The target was a DUF1992 domain-containing protein from an Acidimicrobiia bacterium. Its binding site was largely helical and rich in charged side chains.

Target sequence: MPRPSDDFIEKAITDAIDAGEFSGLPGEGEPIAGLGDSYDPAWWAKSKIQKERAHDREMAVREDLPGLLRRAFAADTEGEAATRFSAINATLAAAAIPRLDEEALLDKWRRAQRP

Starting antibody Fv: VH: QVQLVQSGAEVKKPGSSVKVSCKASGGTLSSLTFGWVRQAPGQGLEWVGSVSTTRGTANYARKFQGRVTITADKSSNIAYMELTSLRFEDTAVYYCARADFRHGLIKGEIEGIDLDVWGQGTTVTVSS VL: QSALTQPPSASGSPGQSVTISCTGTYNDIGGGKDVSWYQQHAGKVPKLMIFEKGRRSSGVPDRFSGSKSGNTASLTVSGLQAEDEADYYCSSWDSSLNALVFGGGTKLTVL

Predicted starting complex, target first:
């Protein structure tokens, strides 16, 4: 079985991650502050904890992403590759990170199989 | 091919410090986690810690907490491991490696770390 | 504190199968953590062989396989060849130590 070029695969991974970084996970859409009649200190503490937990999940997934992509590109068959790319997007969705283009990734996997 | 090239061998006195560098090269490298593992003469492998250019923060094995600082420069793809208050038992070959982390979805806990590319090693000898 | 226990040595004749065990605790293998296996020839840097749920690293022959059950992982080398003579280390994450822990290593000798 032909192996993909390591340089080609590393570039494909880098390009996919860089595209995701430009899309970003925006901090936009913060709740409208000041419309309520009373201050709720528990609300502020809960909001901060939720943001910290969301950030931690995002950073963990982004840290995992290069390895996840390398393992997907190492798949021996197109079906296996497609399954792994789909699983990566499920992981990204669970962390509120924009999805990667599965068909573009799969096309790159196909190209890496050719001599 | 991704390669990790480390700085040269060091001979240090007890109580001093050493700083080992590890440069990643080859391909386009936008995100790396560098792991550090040491191996004393005739002994097995021991984890020191890691740093992620994605997170910008380091993780240290509890044994080394307070004596080790691991940093990375994303623009140059160089990681550094500095170990202070050197002792005779710190004599070892120090390896950097590319670390692929896998975290669990529910709690975000580390489920695995794979070290798939290794540097050539840097021998640090602590001798009086 | 958890530690991964490996036999210090293992041996087999060419063509035989050898299994190297790696036993941990609830803090690592028994806690559902993945097990990785590294091969180190004398004077060489370690090489990742097996990771995740028994997945082989690129270029590793299919005669190398890994499995785990409970607190114990196993590396099996079938069709033993002379070049398989090396030290083998298992590893797993231990959250209580905040460290990747390694086994003590198994020297595999091909007779």
């Amino acid at each position: 079985m032909p192996r993909p070029s390591d340089d080609f695969i590393e570039k494909a991974i880098t390009d996919a991650i860089d595209a995701g970084e430009f899309s970003g996970l925006p901090g936009e859409g913060e709740p409208i502050a000041g419309l309520g009649d009373s201050y709720d200190p528990a609300w502020w503490a809960k909001s901060k904890i939720q943001k910290e937990r969301a950030h931690d999940r995002e950073m963990a997934v982004r840290e995992d992403l290069p390895g996840l992509l390398r393992r997907a590109f190492a798949a021996d068959t197109e079906g296996e590759a497609a399954t792994r790319f789909s699983a990566i997007n499920a992981t990204l969705a669970a962390a509120a990170i924009p999805r990667l283009d599965e068909e573009a990734l799969l096309d790159k996997w196909r190209r890496a199989q050719r001599p | 091919q991704v390669q990790l090239v480390q700085s040269g061998a060091e001979v240090k006195k007890p109580g001093s410090s050493v700083k080992v560098s590890c440069k990643a090269s080859g391909g386009t490298l936008s995100s790396l986690t560098f792991g550090w593992v040491r191996q004393a003469p005739g002994q097995g492998l021991e984890w020191v810690g890691s740093v992620s250019t994605t997170r910008g923060t380091a993780n240290y094995a509890r044994k080394f907490q307070g004596r080790v600082t691991i940093t990375a420069d994303k623009s140059s793809n160089i990681a550094y491991m500095e170990l202070t208050s050197l002792r005779f038992e710190d004599t070892a070959v120090y390896y950097c490696a590319r670390a692929d982390f896998r975290h669990g979805l529910i709690k975000g806990e580390i489920e695995g770390i794979d070290l798939d590319v290794w540097g050539q090693g840097t021998t640090v000898t602590v001798s009086s | 504190q958890s530690a991964l226990t490996q036999p210090p040595s293992a041996s087999g004749s060419p063509g035989q199968s050898v299994t190297i065990s790696c036993t941990g605790t609830y803090n690592d293998i028994g806690g559902g953590k993945d097990v990785s296996w590294y091969q180190q020839h004398a004077g060489k840097v370690p090489k990742l062989m097996i990771f995740e749920k028994g997945r082989r690293s690129s270029g590793v022959p299919d005669r190398f396989s890994g499995s785990k059950s409970g607190n114990t992982a196993s590396l099996t080398v079938s069709g033993l060849q002379a070049e398989d003579e090396a030290d083998y280390y298992c590893s797993s994450w231990d959250s209580s130590l905040n460290a990747l822990v390694f086994g003590g290593g198994t020297k595999l000798t091909v007779l």

All structures and binding outcomes here were computed, and none was measured. Numbering is sequential along each chain. Binder residues are labelled heavy or light, and unlabelled residues are the target's. Each design was built on and compared with the reference, the best binder up to that point.

Design 1 combined heavy T33I in CDR-H1 with light S58A in CDR-L2, where the old residues grazed Glu63 and Arg3, respectively. The changes seemed to help predicted binding, and both were kept. Heavy Ile33 rested against Glu63, while light Ala58 made no lasting contact. Fuller packing may have contributed, although the edits were not separated.

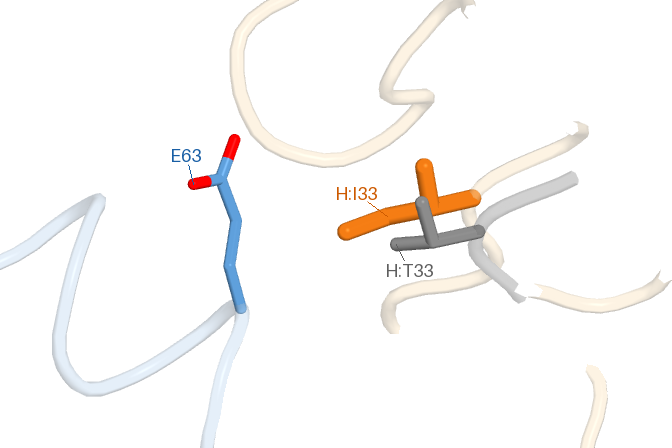
Heavy T33I beside Glu63, with the old side chain gray, the new one orange and target residues blue. The close-ups each come from a single predicted structure, whose polar contacts are dashed; the text follows the consensus of the predictions, so the two can differ.

Design 2 introduced heavy D100W in CDR-H3 and light E52L in CDR-L2, replacing carboxylates that bridged to Arg70 and Arg71, respectively. With these edits, the modelled association deteriorated sharply, and neither was kept. No reliable pose emerged, plausibly because hydrophobic side chains could not offset the arginines' charge.

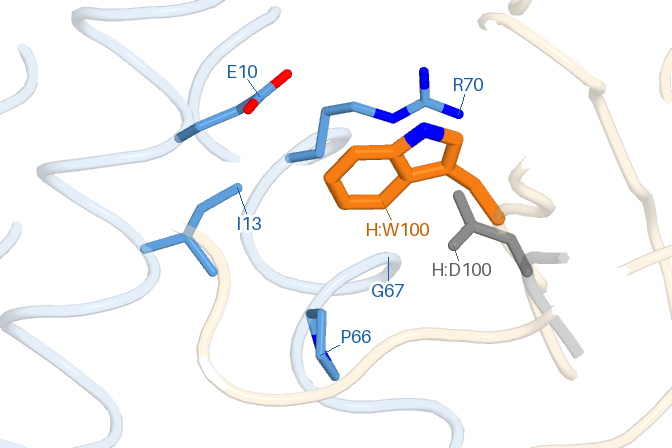
Heavy D100W with Glu10, Pro66, Gly67 and Arg70.

Design 3 carried heavy I33R and heavy R102F. The isoleucine had packed against Glu63, and the CDR-H3 arginine had sat near the like-charged Arg71. Affinity was predicted to rise, and this became the reference. In a shifted pose, heavy Arg33 formed salt bridges with Glu63 and Asp64, and heavy Phe102 lay across Gly67, Leu68 and Arg71. Added attraction, relieved repulsion and aromatic packing could all have contributed.

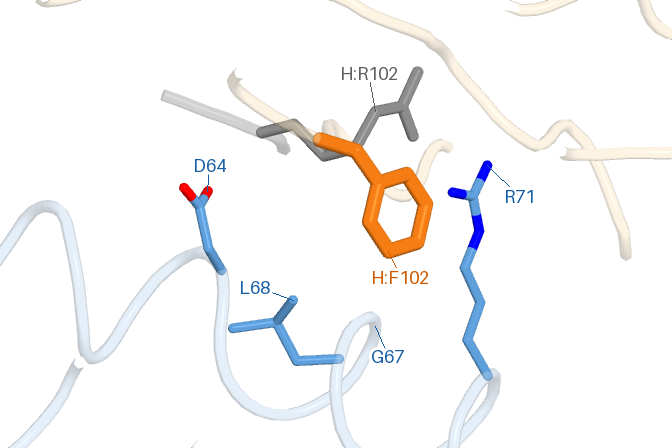
Heavy R102F with Asp64, Gly67, Leu68 and Arg71.

Design 4 paired heavy S52N with heavy D100N. The CDR-H2 serine had hydrogen-bonded to Glu63, while the aspartate had touched Gly67 and bridged to Arg70. The changes seemed to hurt predicted binding greatly and were dropped. The binder could not be placed with confidence. Asparagine retains aspartate's shape without its charge, so losing the Arg70 pairing was a possible cause.

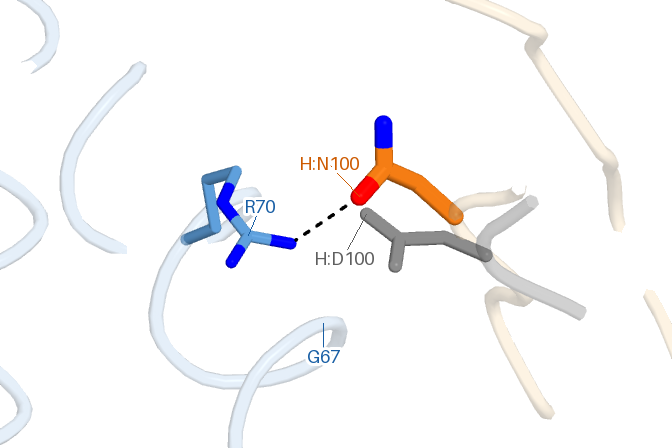
Heavy D100N with Gly67 and Arg70.

Design 5 made heavy G27Q, where glycine skimmed Glu10 and Thr14, and light D34F, where the CDR-L1 aspartate paired with Arg71. With both, the computed association weakened, and the reference stood. Heavy Gln27 remained marginal, light Phe34 offered Arg71 only packing, and heavy Thr28 lost hydrogen bonds to Glu10 and Thr14. Either loss of polar contact could have mattered.

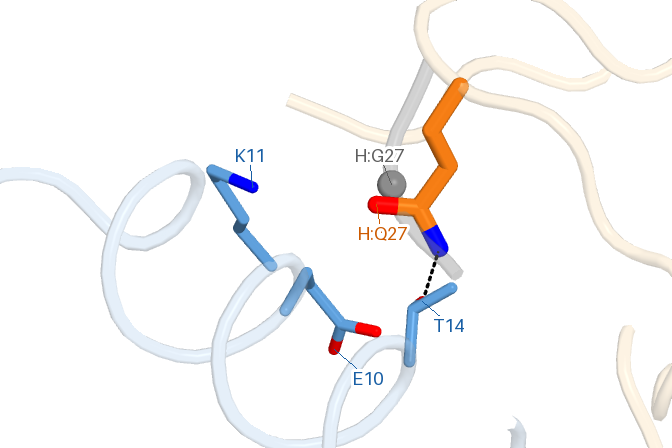
Heavy G27Q with Glu10, Lys11 and Thr14, the old binder overlaid on the new pose.

Design 6 joined heavy G26N, at a CDR-H1 position without stable contacts, to light R55K in CDR-L2. That arginine had engaged Ala74 and bridged to Asp76 and Glu80, close to Arg84. Affinity was expected to hold roughly steady, and the reference was unchanged. Heavy Asn26 stayed unengaged, and light Lys55 preserved the salt bridges and the hydrogen bond to the Ala74 backbone, suggesting that either cation could serve.

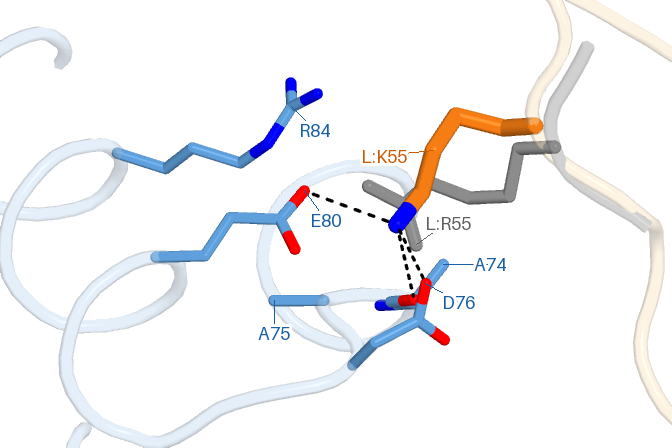
Light R55K with Ala74, Asp76, Glu80 and Arg84.

Design 7 again replaced that arginine through light R55K, adding heavy T54L and heavy K107R. The CDR-H2 threonine had touched Glu63, and the CDR-H3 lysine had no regular partner. The changes seemed to help modelled binding, and all three were carried forward. Heavy Leu54 spread over Met59, Arg62 and Glu63, heavy Arg107 stayed free, and light Lys55 kept the salt bridges. Broader packing along the helix was a plausible explanation, though it was not isolated.

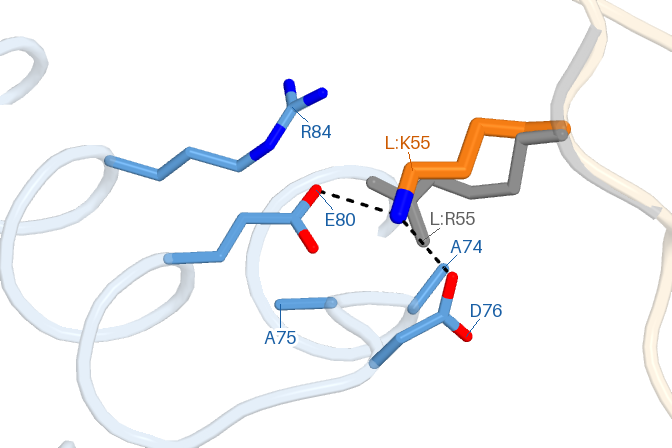
Light R55K amid Ala74, Ala75, Asp76, Glu80 and Arg84.

Design 8 comprised heavy L54V, D100Y and D114M. The leucine had covered Met59, Arg62 and Glu63, and the CDR-H3 aspartates had paired with Arg70 and Arg71, respectively. With these edits, the predicted association deteriorated, and they were discarded. The pose moved, and heavy Val54 reached only Glu63. Heavy Tyr100 hydrogen-bonded to Glu10 and, like heavy Met114, leaned on Arg70. These contacts apparently did not repay the lost salt bridges and packing.

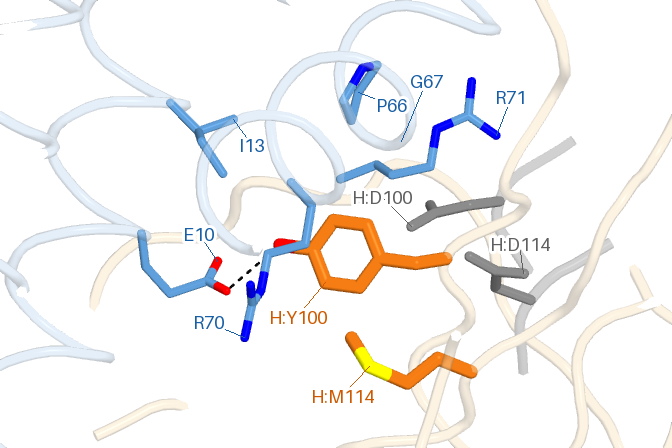
Heavy D100Y and D114M with Glu10, Pro66, Arg70 and Arg71.

Design 9 introduced light D34Y and light E52Q. Both carboxylates had bridged to Arg71, and the glutamate also to Arg84. Affinity was predicted to fall steeply, so the reference remained. In an altered pose, light Tyr34 merely brushed Arg71, while light Gln52 packed against it. Neutral polar groups seemed poor substitutes for charge here.

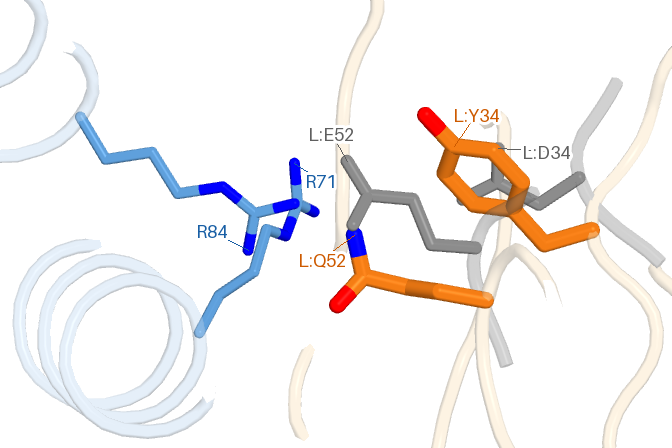
Light E52Q and D34Y with Arg71 and Arg84.

Design 10 combined heavy S52E, at the serine bonded to Glu63, with heavy F101L, at a CDR-H3 ring that grazed Asp64. The changes seemed to hurt computed binding severely and were not retained. The binder shifted, leaving heavy Glu52 without a steady partner and heavy Leu101 faintly touching Thr91. Repulsion between the new carboxylate and Glu63 may have been involved.

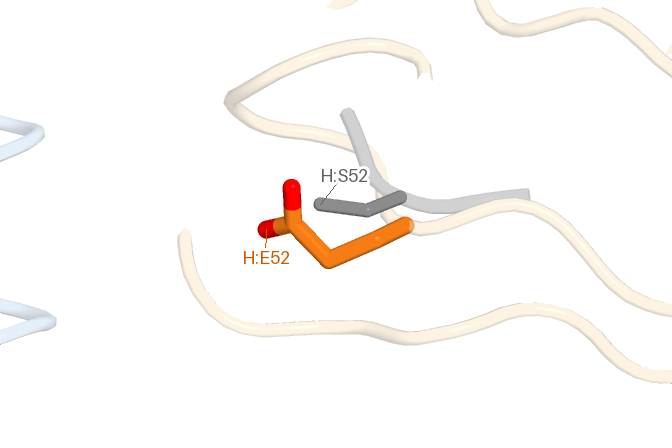
Heavy S52E, the old binder overlaid on the new pose, with no target residue near enough to draw.

Design 11 carried heavy R33T and heavy D114L. The arginine had bridged to Glu63 and Asp64, and the aspartate to Arg71. With the pair, the modelled association declined, and the reference was kept. Neither replacement held a stable contact, so the missing salt bridges were the likely cost.

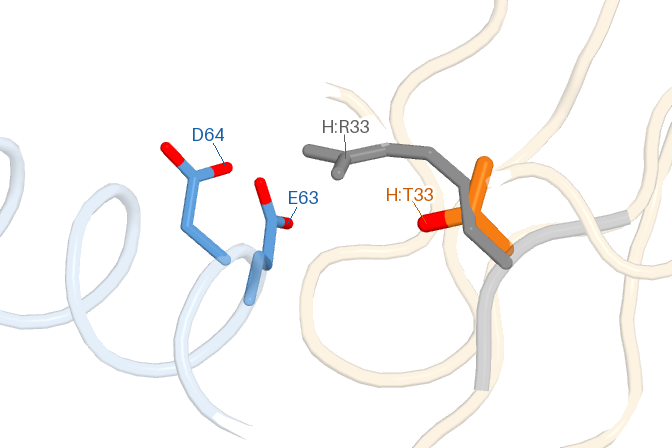
Heavy R33T with Glu63 and Asp64.

Design 12 made heavy R55Y, R98I and F102I. The arginines, in CDR-H2 and CDR-H3, had paired with Glu63 and Glu10, respectively, and the phenylalanine had covered Gly67, Leu68 and Arg71. Affinity was expected to drop markedly, and the edits were set aside. In a changed pose, heavy Tyr55 packed against Met59, Arg62 and Glu63, but heavy Ile98 disengaged and heavy Ile102 scarcely reached the helix. Lost charge pairing and lost aromatic packing may both have counted.

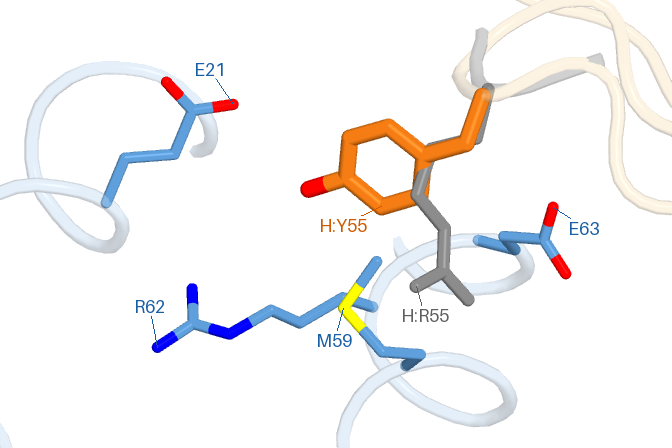
Heavy R55Y with Glu21, Met59, Arg62 and Glu63, the old binder overlaid on the new pose.

Design 13 brought together heavy R33I, light F51L and light E52M. The arginine had paired with Glu63 and Asp64, the framework phenylalanine had rested on Arg71, and the glutamate had bridged to Arg71 and Arg84. With these edits, the predicted association deteriorated greatly, and none was adopted. The replacements still packed against Glu63 or Arg71, suggesting that contact without complementary charge was insufficient.

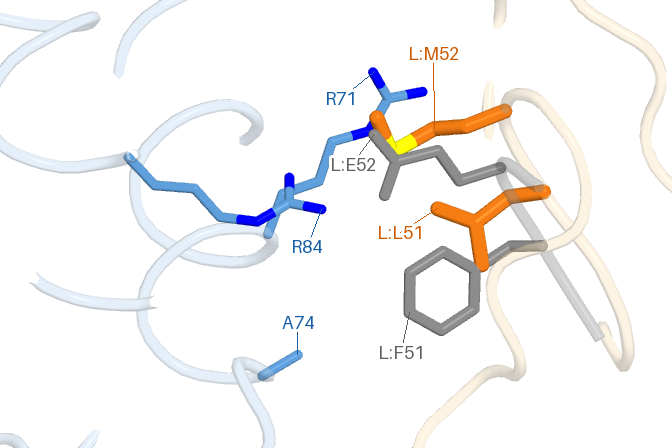
Light E52M and F51L with Arg71, Ala74 and Arg84.

Design 14 comprised heavy S31D, E109F and D114L. The CDR-H1 serine had hydrogen-bonded to the Arg62 backbone and touched Pro66, the CDR-H3 glutamate had been unengaged, and the aspartate had paired with Arg71. The changes seemed to hurt modelled binding badly and were dropped. Heavy Asp31 and heavy Leu114 made only glancing contacts, heavy Phe109 found no partner, and heavy Arg33 lost its bridge to Asp64. Lost polar contacts, and perhaps an added acid near Glu63, could explain the decline.

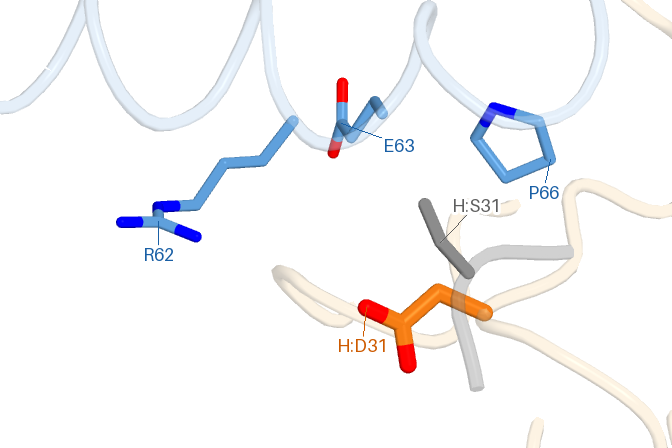
Heavy S31D with Arg62, Glu63 and Pro66.

Design 15 paired heavy S52N, at the serine bonded to Glu63, with heavy L105S, at a CDR-H3 position lacking steady contacts. Affinity was predicted to stay about level, and the reference stood. Heavy Asn52 touched Glu63 without the hydrogen bond, and heavy Ser105 remained free. That bond therefore appeared dispensable, which pointed to heavy D100N as the likelier liability in design 4.

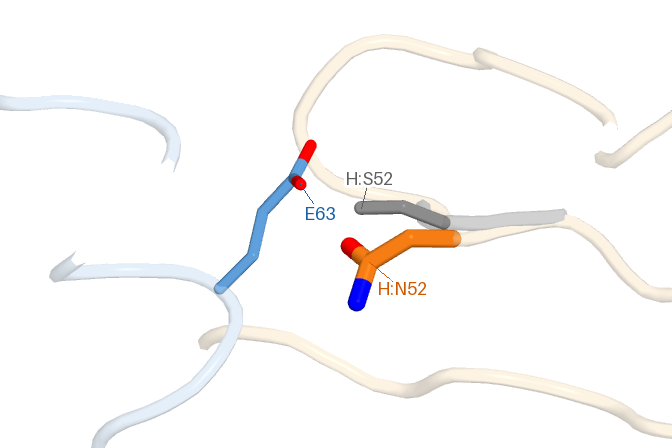
Heavy S52N with Glu63.

Design 16 combined heavy S52N, L54M and R98V. The serine had bonded to Glu63, the leucine had covered Met59, Arg62 and Glu63, and the arginine had bridged to Glu10 while lying against Arg70. With these edits, the computed association deteriorated sharply, and they were rejected. No dependable pose was available to explain this, although the earlier tolerance of heavy S52N cast suspicion on the other edits, perhaps through loss of the Glu10 bridge.

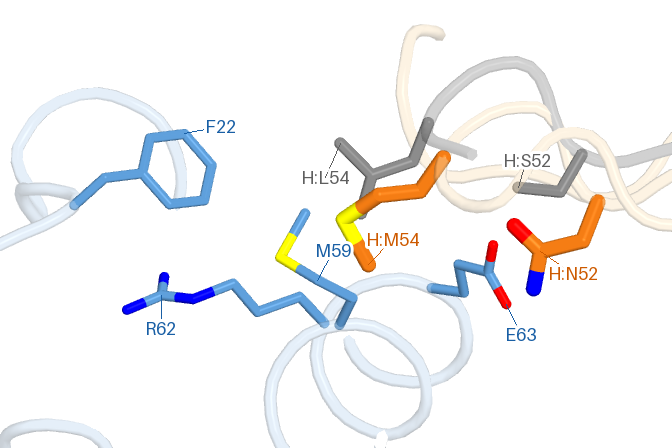
Heavy L54M and S52N with Phe22, Met59, Arg62 and Glu63, the variant overlaid on the earlier design's pose.

The best binder was design 7, carrying heavy T33R, T54L, R102F and K107R with light R55K and S58A. Its interface was modelled with confidence, and its predicted binding was far better than that of the starting antibody.

Final sequence: VH: QVQLVQSGAEVKKPGSSVKVSCKASGGTLSSLRFGWVRQAPGQGLEWVGSVSTLRGTANYARKFQGRVTITADKSSNIAYMELTSLRFEDTAVYYCARADFFHGLIRGEIEGIDLDVWGQGTTVTVSS VL: QSALTQPPSASGSPGQSVTISCTGTYNDIGGGKDVSWYQQHAGKVPKLMIFEKGKRSAGVPDRFSGSKSGNTASLTVSGLQAEDEADYYCSSWDSSLNALVFGGGTKLTVL

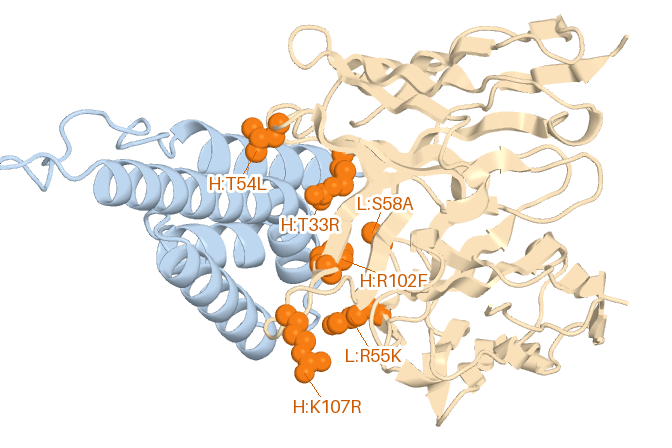
The final complex, with the target pale blue, the binder pale orange and side chains that differ from the start as orange spheres.

Overall, the predictions favored charges matched patch by patch. Arg70, Arg71 and Arg84 were best met by carboxylates at heavy 100 and 114 and light 34 and 52. The acidic patches suited arginines at heavy 33 and 55 around Glu63, arginine at heavy 98 opposite Glu10, and either lysine or arginine at light 55 beside Asp76 and Glu80. Between these anchors, the favored binder packed leucine at heavy 54 and phenylalanine at heavy 102 against the helix, with small neutral polar residues at heavy 28, 31 and 52. Because edits came in groups, these preferences remained inferences. The predictions disfavored adding acids near Glu63 and, most consistently, trading a salt bridge for a neutral side chain, even one that still packed against the target.